# Notebook: a minibinder against Immunity protein 50

Target, Immunity protein 50 from Bacillaceae: MWNDYFSDDKFISMIYSNVPPLKNLRIEKIEISREGDRITIGFDLPMFPDKPPKKWLEKGYSTAFIEIDFFDIKEVNIQSNESSYRGDIEINKDNEADIFTVRIIGTVKTSIKAGVGIIQSVKGY

Starting minibinder: GKLAAIFESENVKVEFDDDKNVYIFVKGELVAEVHYSYLKKAVEEIESTLTKEERAELYRLLAELAGFAQKNGYIRPDDDDYDYLFQGN

Computed backbone of the complex, before any changes:
Amino acid sequence: MWNDYFSDDKFISMIYSNVPPLKNLRIEKIEISREGDRITIGFDLPMFPDKPPKKWLEKGYSTAFIEIDFFDIKEVNIQSNESSYRGDIEINKDNEADIFTVRIIGTVKTSIKAGVGIIQSVKGY
Amino acid sequence: GKLAAIFESENVKVEFDDDKNVYIFVKGELVAEVHYSYLKKAVEEIESTLTKEERAELYRLLAELAGFAQKNGYIRPDDDDYDYLFQGN
């Protein structure tokens, strides 16, 4: 599953018995920062965790939101002619080249190649 | 505190102690020393002084540190939202 490519995926694997595929997601943001050295993608996970943090239940949260950062950017293409981004996200890592490849397919079309990928945050709302 | 982990590359070294302090060295010079909860800000303050290669090395080592910290219980998922490089802001 997509999370296996990340060294810091423990929080994701703890809150889901089965980590869901990234299909038909609300994509909140695609951000280019630090003079192009960082790309952040923020999106809702496709279902609420079956093993959520206790505070999420206490606060009545219904959605898990994730931000993933990519650094050491080799390539980026973003194309969109509308707002309200929704799509599928494909994340792979080439074992031989040690490069993340990310594709977004939907109302926004994105391709990213990056040397480093980090799960930046996982939040409920 | 006692050193818990060392992550090292050609130009960058990141040390982490059991009090959750992070030490960042570039070409042997200490450029940041912060509790992990301020790591994001500390990295933002030094990034402009680093070469592209040094930044790529740093981010790779910080990803390794984040994985180590999660696996070894230095950060806990059941209290707050999960910030991967320790607490955000």

Immunity proteins typically protect bacteria from toxins. Every structure and every binding outcome in this notebook is a computed prediction, not a measurement.

The modelled site on the target mixes basic residues (K10, R34, R38, K55, K59, K93), acidic ones (D8, D37, D72, D98) and greasy or aromatic ones (F11, F71, V116, I118). The binder meets it with two helices and a C-terminal loop. In helix 1, E44 and E47 sit by the target's R34. In helix 2, R55 pairs with D37, Y59 lies on F71 and V116, A63 nestles against I118, and Q70 reaches D8, K10 and F11. In the loop, I75, P77 and Y82 cover F11, while Y84 lies along I119 and Q120.

The starting design is the first running best. Each variant below is built on, and compared with, the running best of its moment.

## 1. Y82->D

The replacement is in the C-terminal loop, where the binder's Y82 lies against the target's F11, I15 and P53. Aspartate swaps a large aromatic ring for a short, negatively charged side chain.

In the presence of Y82->D, predicted binding to the target appears about unaffected. The running best stays as it was. D82 has no lasting contact with the target. Elsewhere, the binder's N89 gains a backbone-to-backbone hydrogen bond with V122, and A63 loses its backbone hydrogen bond to S7. The ring's contacts were probably contributing little.

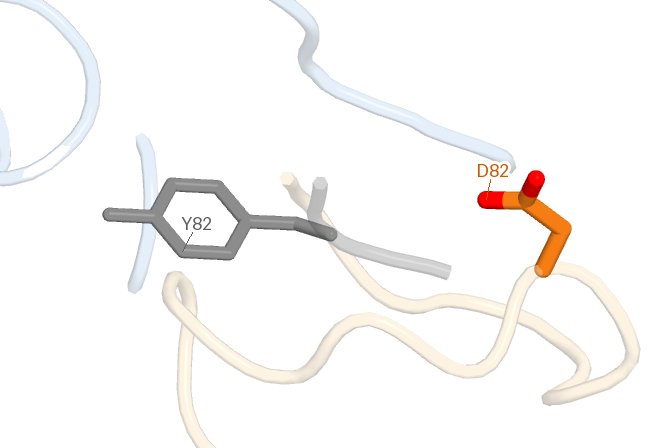
Close-up of Y82->D, old side chain gray and new one orange, with the old binder laid onto the new pose; target residues would be blue, but none is close enough to be drawn. Each close-up shows one of several predicted models, with close polar atoms joined by dashes; some don't hold up in repeat predictions, and the text doesn't count them.

## 2. Q70->K

Q70 sits late in helix 2. Its side chain hydrogen-bonds to the backbone of the target's D8 and K10 and rests on D8, K10 and F11; its own backbone also bonds to K10. Lysine is similar in length but carries a positive charge in place of the neutral amide.

With Q70->K installed, the design is predicted to prove a far inferior binder. It is not kept. The model finds no placement it trusts, so there are no new contacts to read. A likely reason is the loss of the amide, which was well matched to this polar patch.

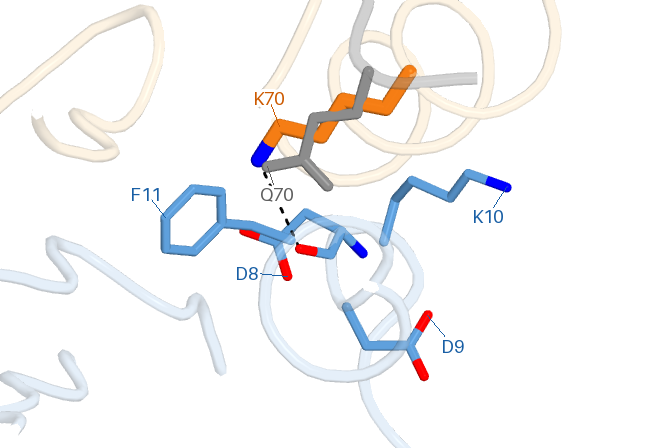
Close-up of Q70->K, with target residues D8, D9, K10 and F11.

## 3. A63->F

A63 is on the face of helix 2 that meets the target. Its small methyl group rests on I118, and its backbone hydrogen-bonds to S7. Phenylalanine puts a bulky ring there.

The model says A63->F greatly weakens the interface with the target, and the running best stands. F63 keeps the backbone bond to S7 and reaches S7, F100, V116 and G117. The binder's Y82 also gains a hydrogen bond to D8, yet A66 loses its contact with D8 and Q70 its packing on K10. The ring is probably too large for this close approach, disturbing its neighbors as it makes contacts of its own.

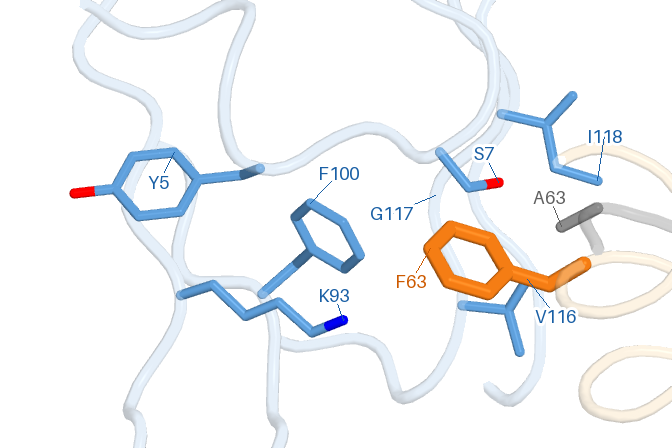
Close-up of A63->F, with target residues Y5, S7, K93, F100, V116, G117 and I118.

## 4. I75->K with D81->E

Both replacements are in the loop. I75 rests on the target's F11, and D81 lies against K123. The first exchanges a greasy side chain for a charged one; the second keeps the negative charge and adds length.

Predicted affinity flag for I75->K with D81->E: DOWN, plainly. Neither is carried forward. K75 and E81 both lack steady target contacts, and the binder's P77 loses its packing on M14. Losing greasy cover over F11 may matter, but the pair does not show which replacement is responsible.

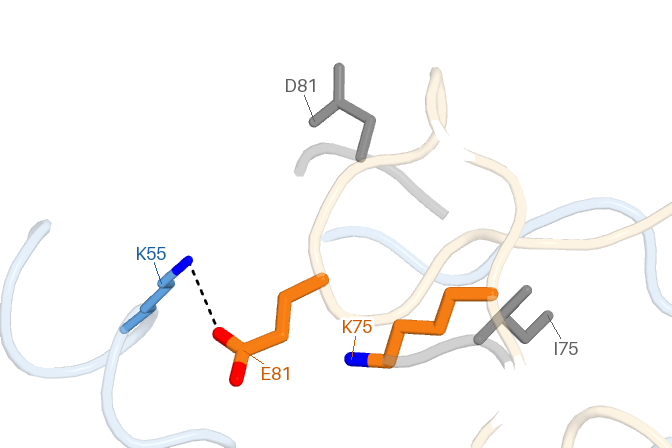
Close-up of D81->E and I75->K, with the old binder laid onto the new pose and target residue K55.

## 5. K52->E with I75->K

K52, near the start of helix 2, has no steady contact with the target. I75 again begins on F11. Here one positive charge becomes negative while a greasy residue becomes positive.

Scoring K52->E with I75->K suggests far poorer predicted binding to the target, so the running best remains. The pose shifts. E52 lands near D72, a pairing of like charges, and K75 makes no steady contact. P77 loses F11 and M14, although E44 gains a salt bridge with R38. Repulsion at E52 and lost cover at F11 are both plausible causes, and they cannot be separated here.

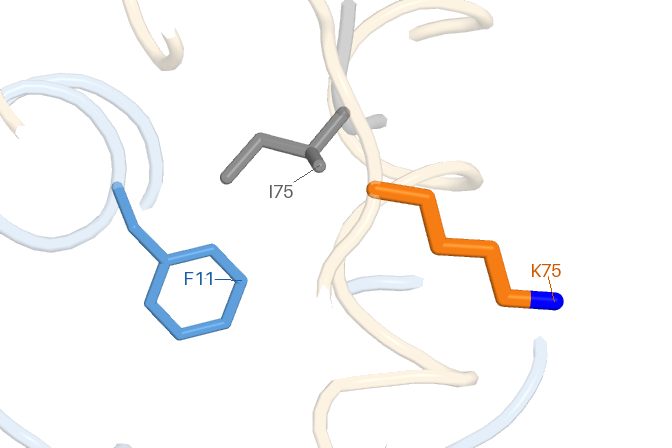
Close-up of I75->K, with target residue F11.

## 6. Y59->F with A66->V

Both residues are in helix 2. Y59 lies on the target's F71 and V116, and A66 rests on D8. Phenylalanine keeps the ring but drops the hydroxyl; valine adds modest bulk.

Predicted consequence of Y59->F with A66->V: binding preserved, at about the same level. The running best is unchanged. F59 keeps F71 but loses V116, and V66 still rests on D8. Q70's side-chain hydrogen bonds disappear, while R60 gains a salt bridge with D72 and packing on V116. These gains and losses may roughly offset each other.

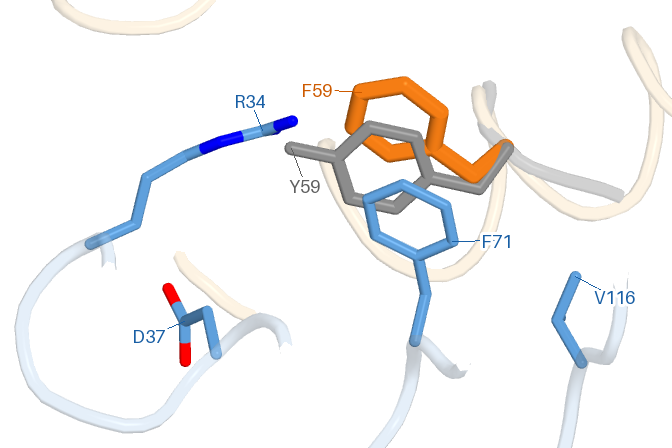
Close-up of Y59->F, with target residues R34, D37, F71 and V116.

## 7. Q70->R

This returns to Q70, with its hydrogen bonds to the backbone of the target's D8 and K10 and its packing on D8, K10 and F11. Arginine is longer and positively charged.

In the presence of Q70->R, predicted binding to the target appears greatly diminished, and glutamine stays. Once more the model offers no pose worth trusting, so the contacts cannot explain the result directly. As with lysine, a long cationic side chain seems a poor substitute for a neutral amide here.

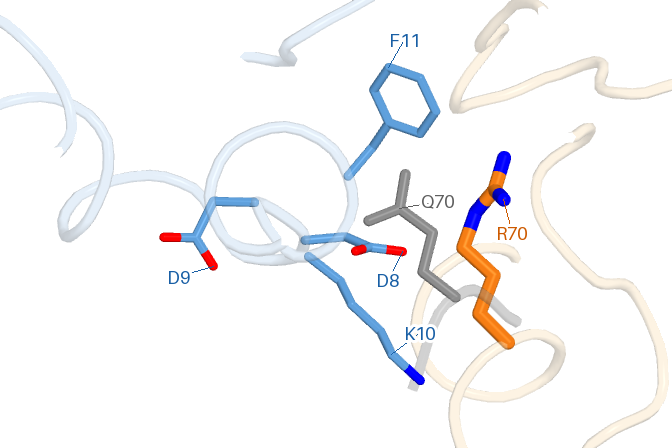
Close-up of Q70->R, with target residues D8, D9, K10 and F11.

## 8. R55->K with Y82->G

R55, in helix 2, forms a salt bridge with the target's D37. Y82, in the loop, touches F11, I15 and P53. Lysine preserves the positive charge; glycine removes the side chain altogether.

With R55->K and Y82->G installed, the design is predicted to prove a superior binder. Both are carried forward in the new running best. Neither K55 nor G82 shows a steady target contact in this comparison, so the listed contacts do not explain the gain, and credit cannot be divided between them.

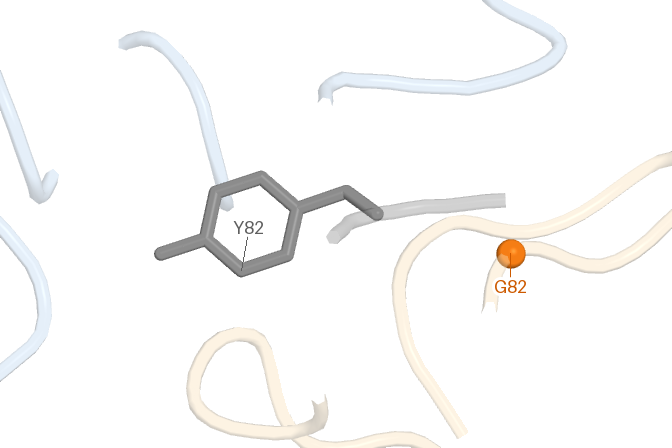
Close-up of Y82->G, with the old binder laid onto the new pose; no target residue is close enough to be drawn.

## 9. E47->V

E47 is in helix 1. It paired with the target's R34 in the starting design but has no steady contact in the running best. Valine is smaller, greasy and uncharged.

The model says E47->V leaves the interface with the target about intact, and the running best keeps its glutamate. V47 only grazes E35 and D37. Replacing a side chain that was not engaged would be expected to change little.

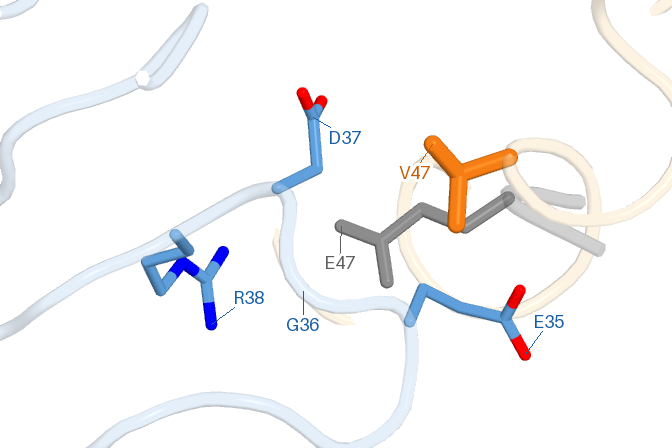
Close-up of E47->V, with target residues E35, G36, D37 and R38.

## 10. A56->R

A56, in helix 2, rests on the target's D72. Arginine adds length and a positive charge beside that acid.

Predicted affinity flag for A56->R: DOWN, plainly. Alanine is retained. R56 still lies against D72 but also comes near K74, where like charges meet. Q70 and I75 gain packing on F11, while D80 loses its salt bridge with K59. Repulsion from K74 may outweigh whatever attraction D72 provides.

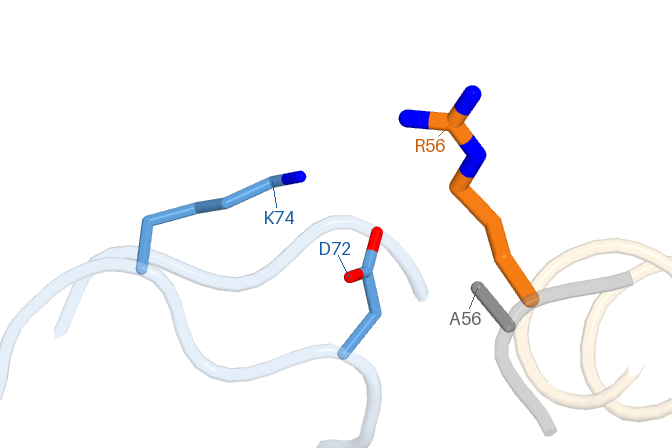
Close-up of A56->R, with target residues D72 and K74.

## 11. Y59->M with Q70->L

Y59 lies on the target's F71 and V116, while Q70 hydrogen-bonds to the backbone of D8 and K10. Methionine is greasy but not aromatic; leucine is greasy and cannot make glutamine's side-chain hydrogen bonds.

Scoring Y59->M with Q70->L suggests poorer predicted binding to the target, and neither is kept. The pose shifts. M59 holds F71 but not V116, and L70 covers D8, K10 and F11. A63 loses its backbone bond to S7, and A66 leaves D8. Leucine's missing hydrogen bonds may contribute, though the two replacements are not separated.

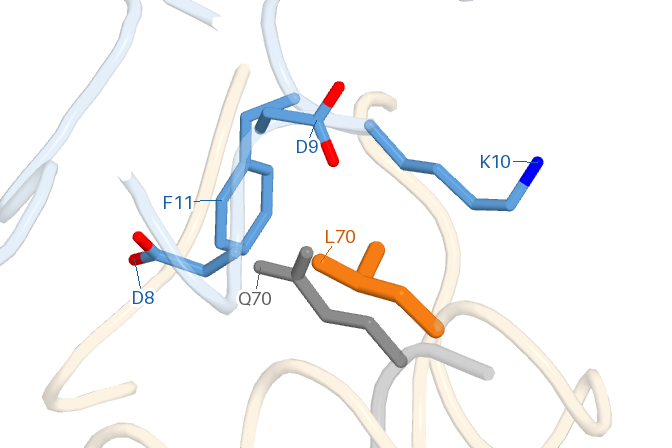
Close-up of Q70->L, with target residues D8, D9, K10 and F11.

## 12. A63->L with Y84->R

A63 rests on the target's I118 and bonds through its backbone to S7. Y84, in the loop, lies against Q120. Leucine adds greasy bulk; arginine trades an aromatic ring for a flexible positive chain.

Predicted consequence of A63->L with Y84->R: greatly weakened binding. The running best stands. L63 reaches D8 and I118 but loses the bond to S7, and R84 has no steady contact. The pose shifts, and A66 and Q70 lose packing on D8. Extra bulk at 63 is again a plausible problem, but R84 may share the blame.

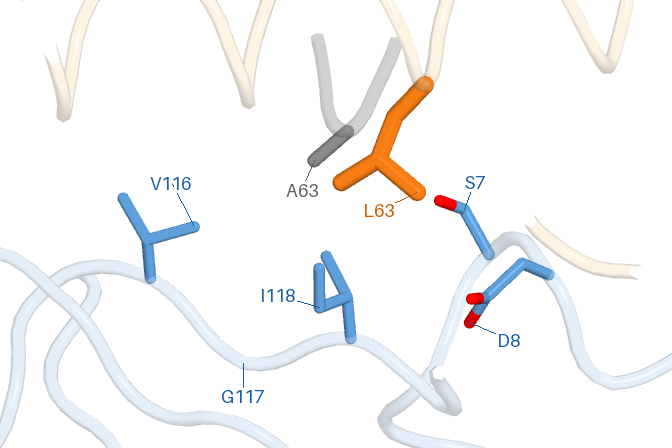
Close-up of A63->L, with target residues S7, D8, V116, G117 and I118.

## 13. L85->T

L85 is in the C-terminal loop and only brushes the target's Q120. Threonine is smaller and brings a hydroxyl.

In the presence of L85->T, predicted binding to the target appears enhanced. The replacement joins R55->K and Y82->G in the new running best. T85 makes slight contacts with Q120, S121 and K123. The pose shifts: Y59 gains a hydrogen bond to R34 and Q70 gains packing on F11, while D80 loses K59 and Y84 loses Q120. A small polar side chain may simply suit this polar edge better than leucine.

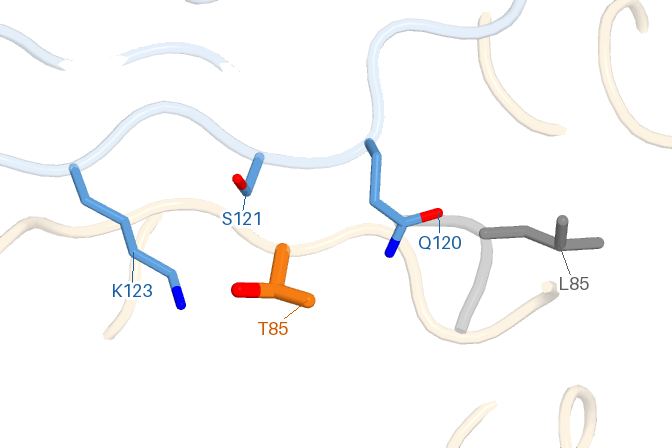
Close-up of L85->T, with the old binder laid onto the new pose and target residues Q120, S121 and K123.

## 14. R60->A with A63->I

R60, in helix 2, forms a salt bridge with the target's D98, hydrogen-bonds to the backbone of G115 and packs on V116, despite lying near the like-charged K93. A63 rests on I118 and bonds to S7. Alanine removes the arginine's reach; isoleucine adds branched bulk.

With R60->A and A63->I installed, the design is predicted to prove a far inferior binder, and both are dropped. A60 only skims V116. I63 touches D8 and I118 but loses the backbone bond to S7, and E44 loses its salt bridge with R34. Loss of the D98 salt bridge is a likely cost, although the bulk at 63 may also contribute.

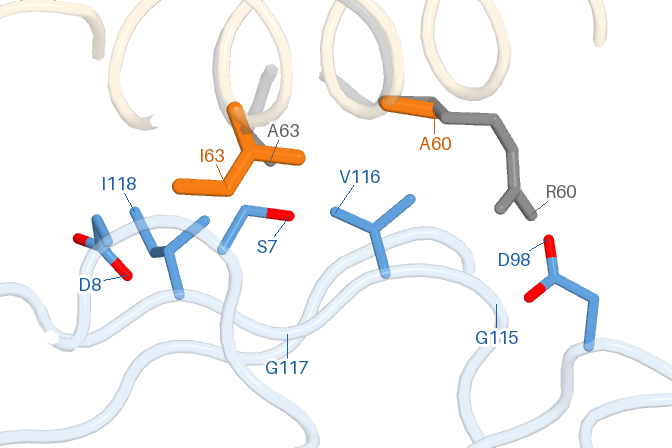
Close-up of A63->I and R60->A, with target residues S7, D8, D98, G115, V116, G117 and I118.

## 15. A63->S

A63 has the same contacts with the target's S7 and I118. Serine is nearly as small and adds a hydroxyl.

The model says A63->S leaves the interface with the target about intact, and alanine remains in the running best. S63 keeps both the backbone bond to S7 and the packing on I118. Its small size probably explains why it fits.

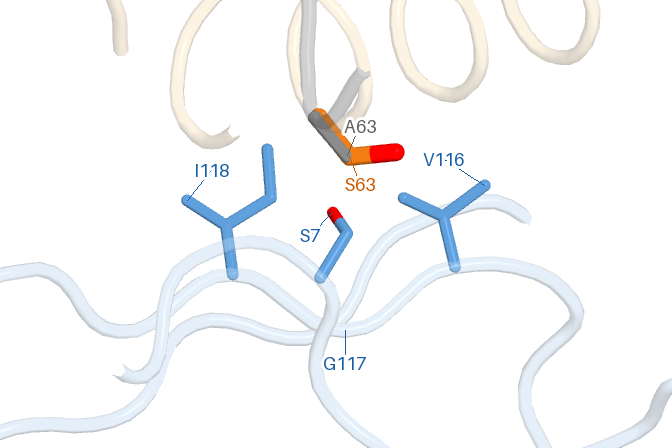
Close-up of A63->S, with target residues S7, V116, G117 and I118.

## 16. E44->K with G82->D

E44, in helix 1, forms a salt bridge with the target's R34. G82, in the loop, makes slight contact with P53, K55 and W56. Lysine reverses a charge; aspartate adds a short acidic side chain.

Predicted affinity flag for E44->K with G82->D: DOWN, plainly. Neither is adopted. D82 packs on P53 and K55 and hydrogen-bonds to the backbone of K55, but K44 has no steady contact and Y59 loses its bond to R34. Placing a positive charge near R34 is the likelier fault, though the pair leaves this unproven.

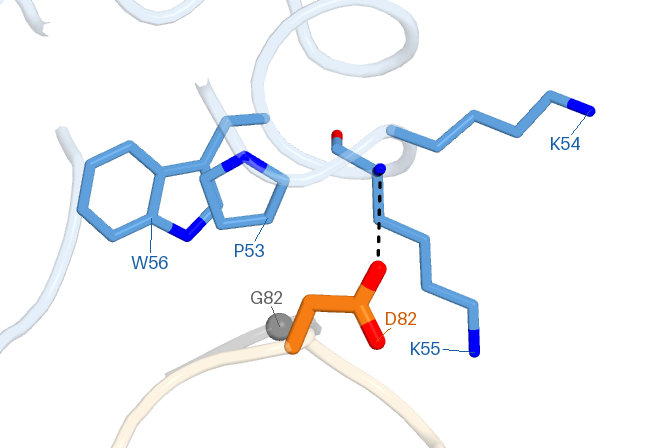
Close-up of G82->D, with target residues P53, K54, K55 and W56.

## The design that stands

The overall best carries R55->K, Y82->G and L85->T, and is predicted to bind far better than the starting design.

Final minibinder: GKLAAIFESENVKVEFDDDKNVYIFVKGELVAEVHYSYLKKAVEEIESTLTKEEKAELYRLLAELAGFAQKNGYIRPDDDDGDYTFQGN

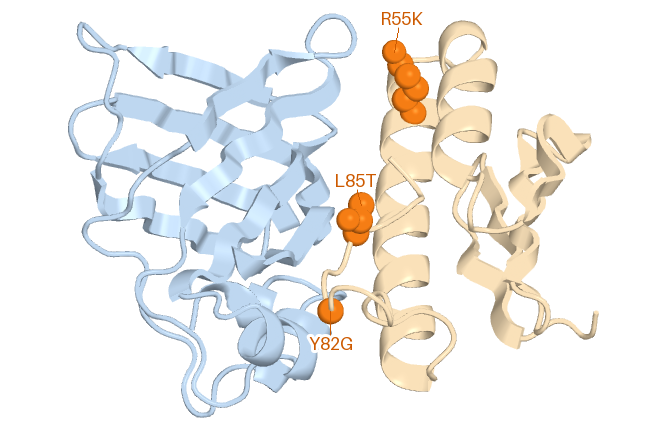
The whole final complex, target pale blue and binder pale orange, with the side chains that differ from the start as orange spheres.

## What this target wants from a binder

The predictions favor a helix 2 that stays small where it comes close and polar where it must hydrogen-bond. Position 63 wants alanine or serine: phenylalanine alone is far worse, and leucine and isoleucine fare badly in combinations. Position 56 also favors alanine over arginine. Position 70 favors glutamine, whose side chain bonds to the backbone of the target's D8 and K10; lysine and arginine each fail, and leucine falls short alongside another replacement.

Position 59 rests on F71 and V116. Phenylalanine is tolerated there alongside A66->V, while methionine appears only in a weaker pair. Arginine at 60 looks worth keeping for D98 and the backbone of G115, and glutamate at 44 for R34, though both were tested only in combinations. Lysine at 55 can pair with D37 in the final model, but its benefit is not separated from that of glycine at 82.

In the loop, threonine at 85 is favored over leucine, and the tyrosine at 82 appears dispensable. A greasy residue at 75 is the safer choice beside F11, since both pairs containing lysine there do worse. In the final model, D83, Y84, F86 and N89 also hold the loop against the target, so their contacts deserve care.

Above all, the predictions advise against bulk at 63, positive charge at 70, and new like-charge encounters such as arginine at 56 near K74.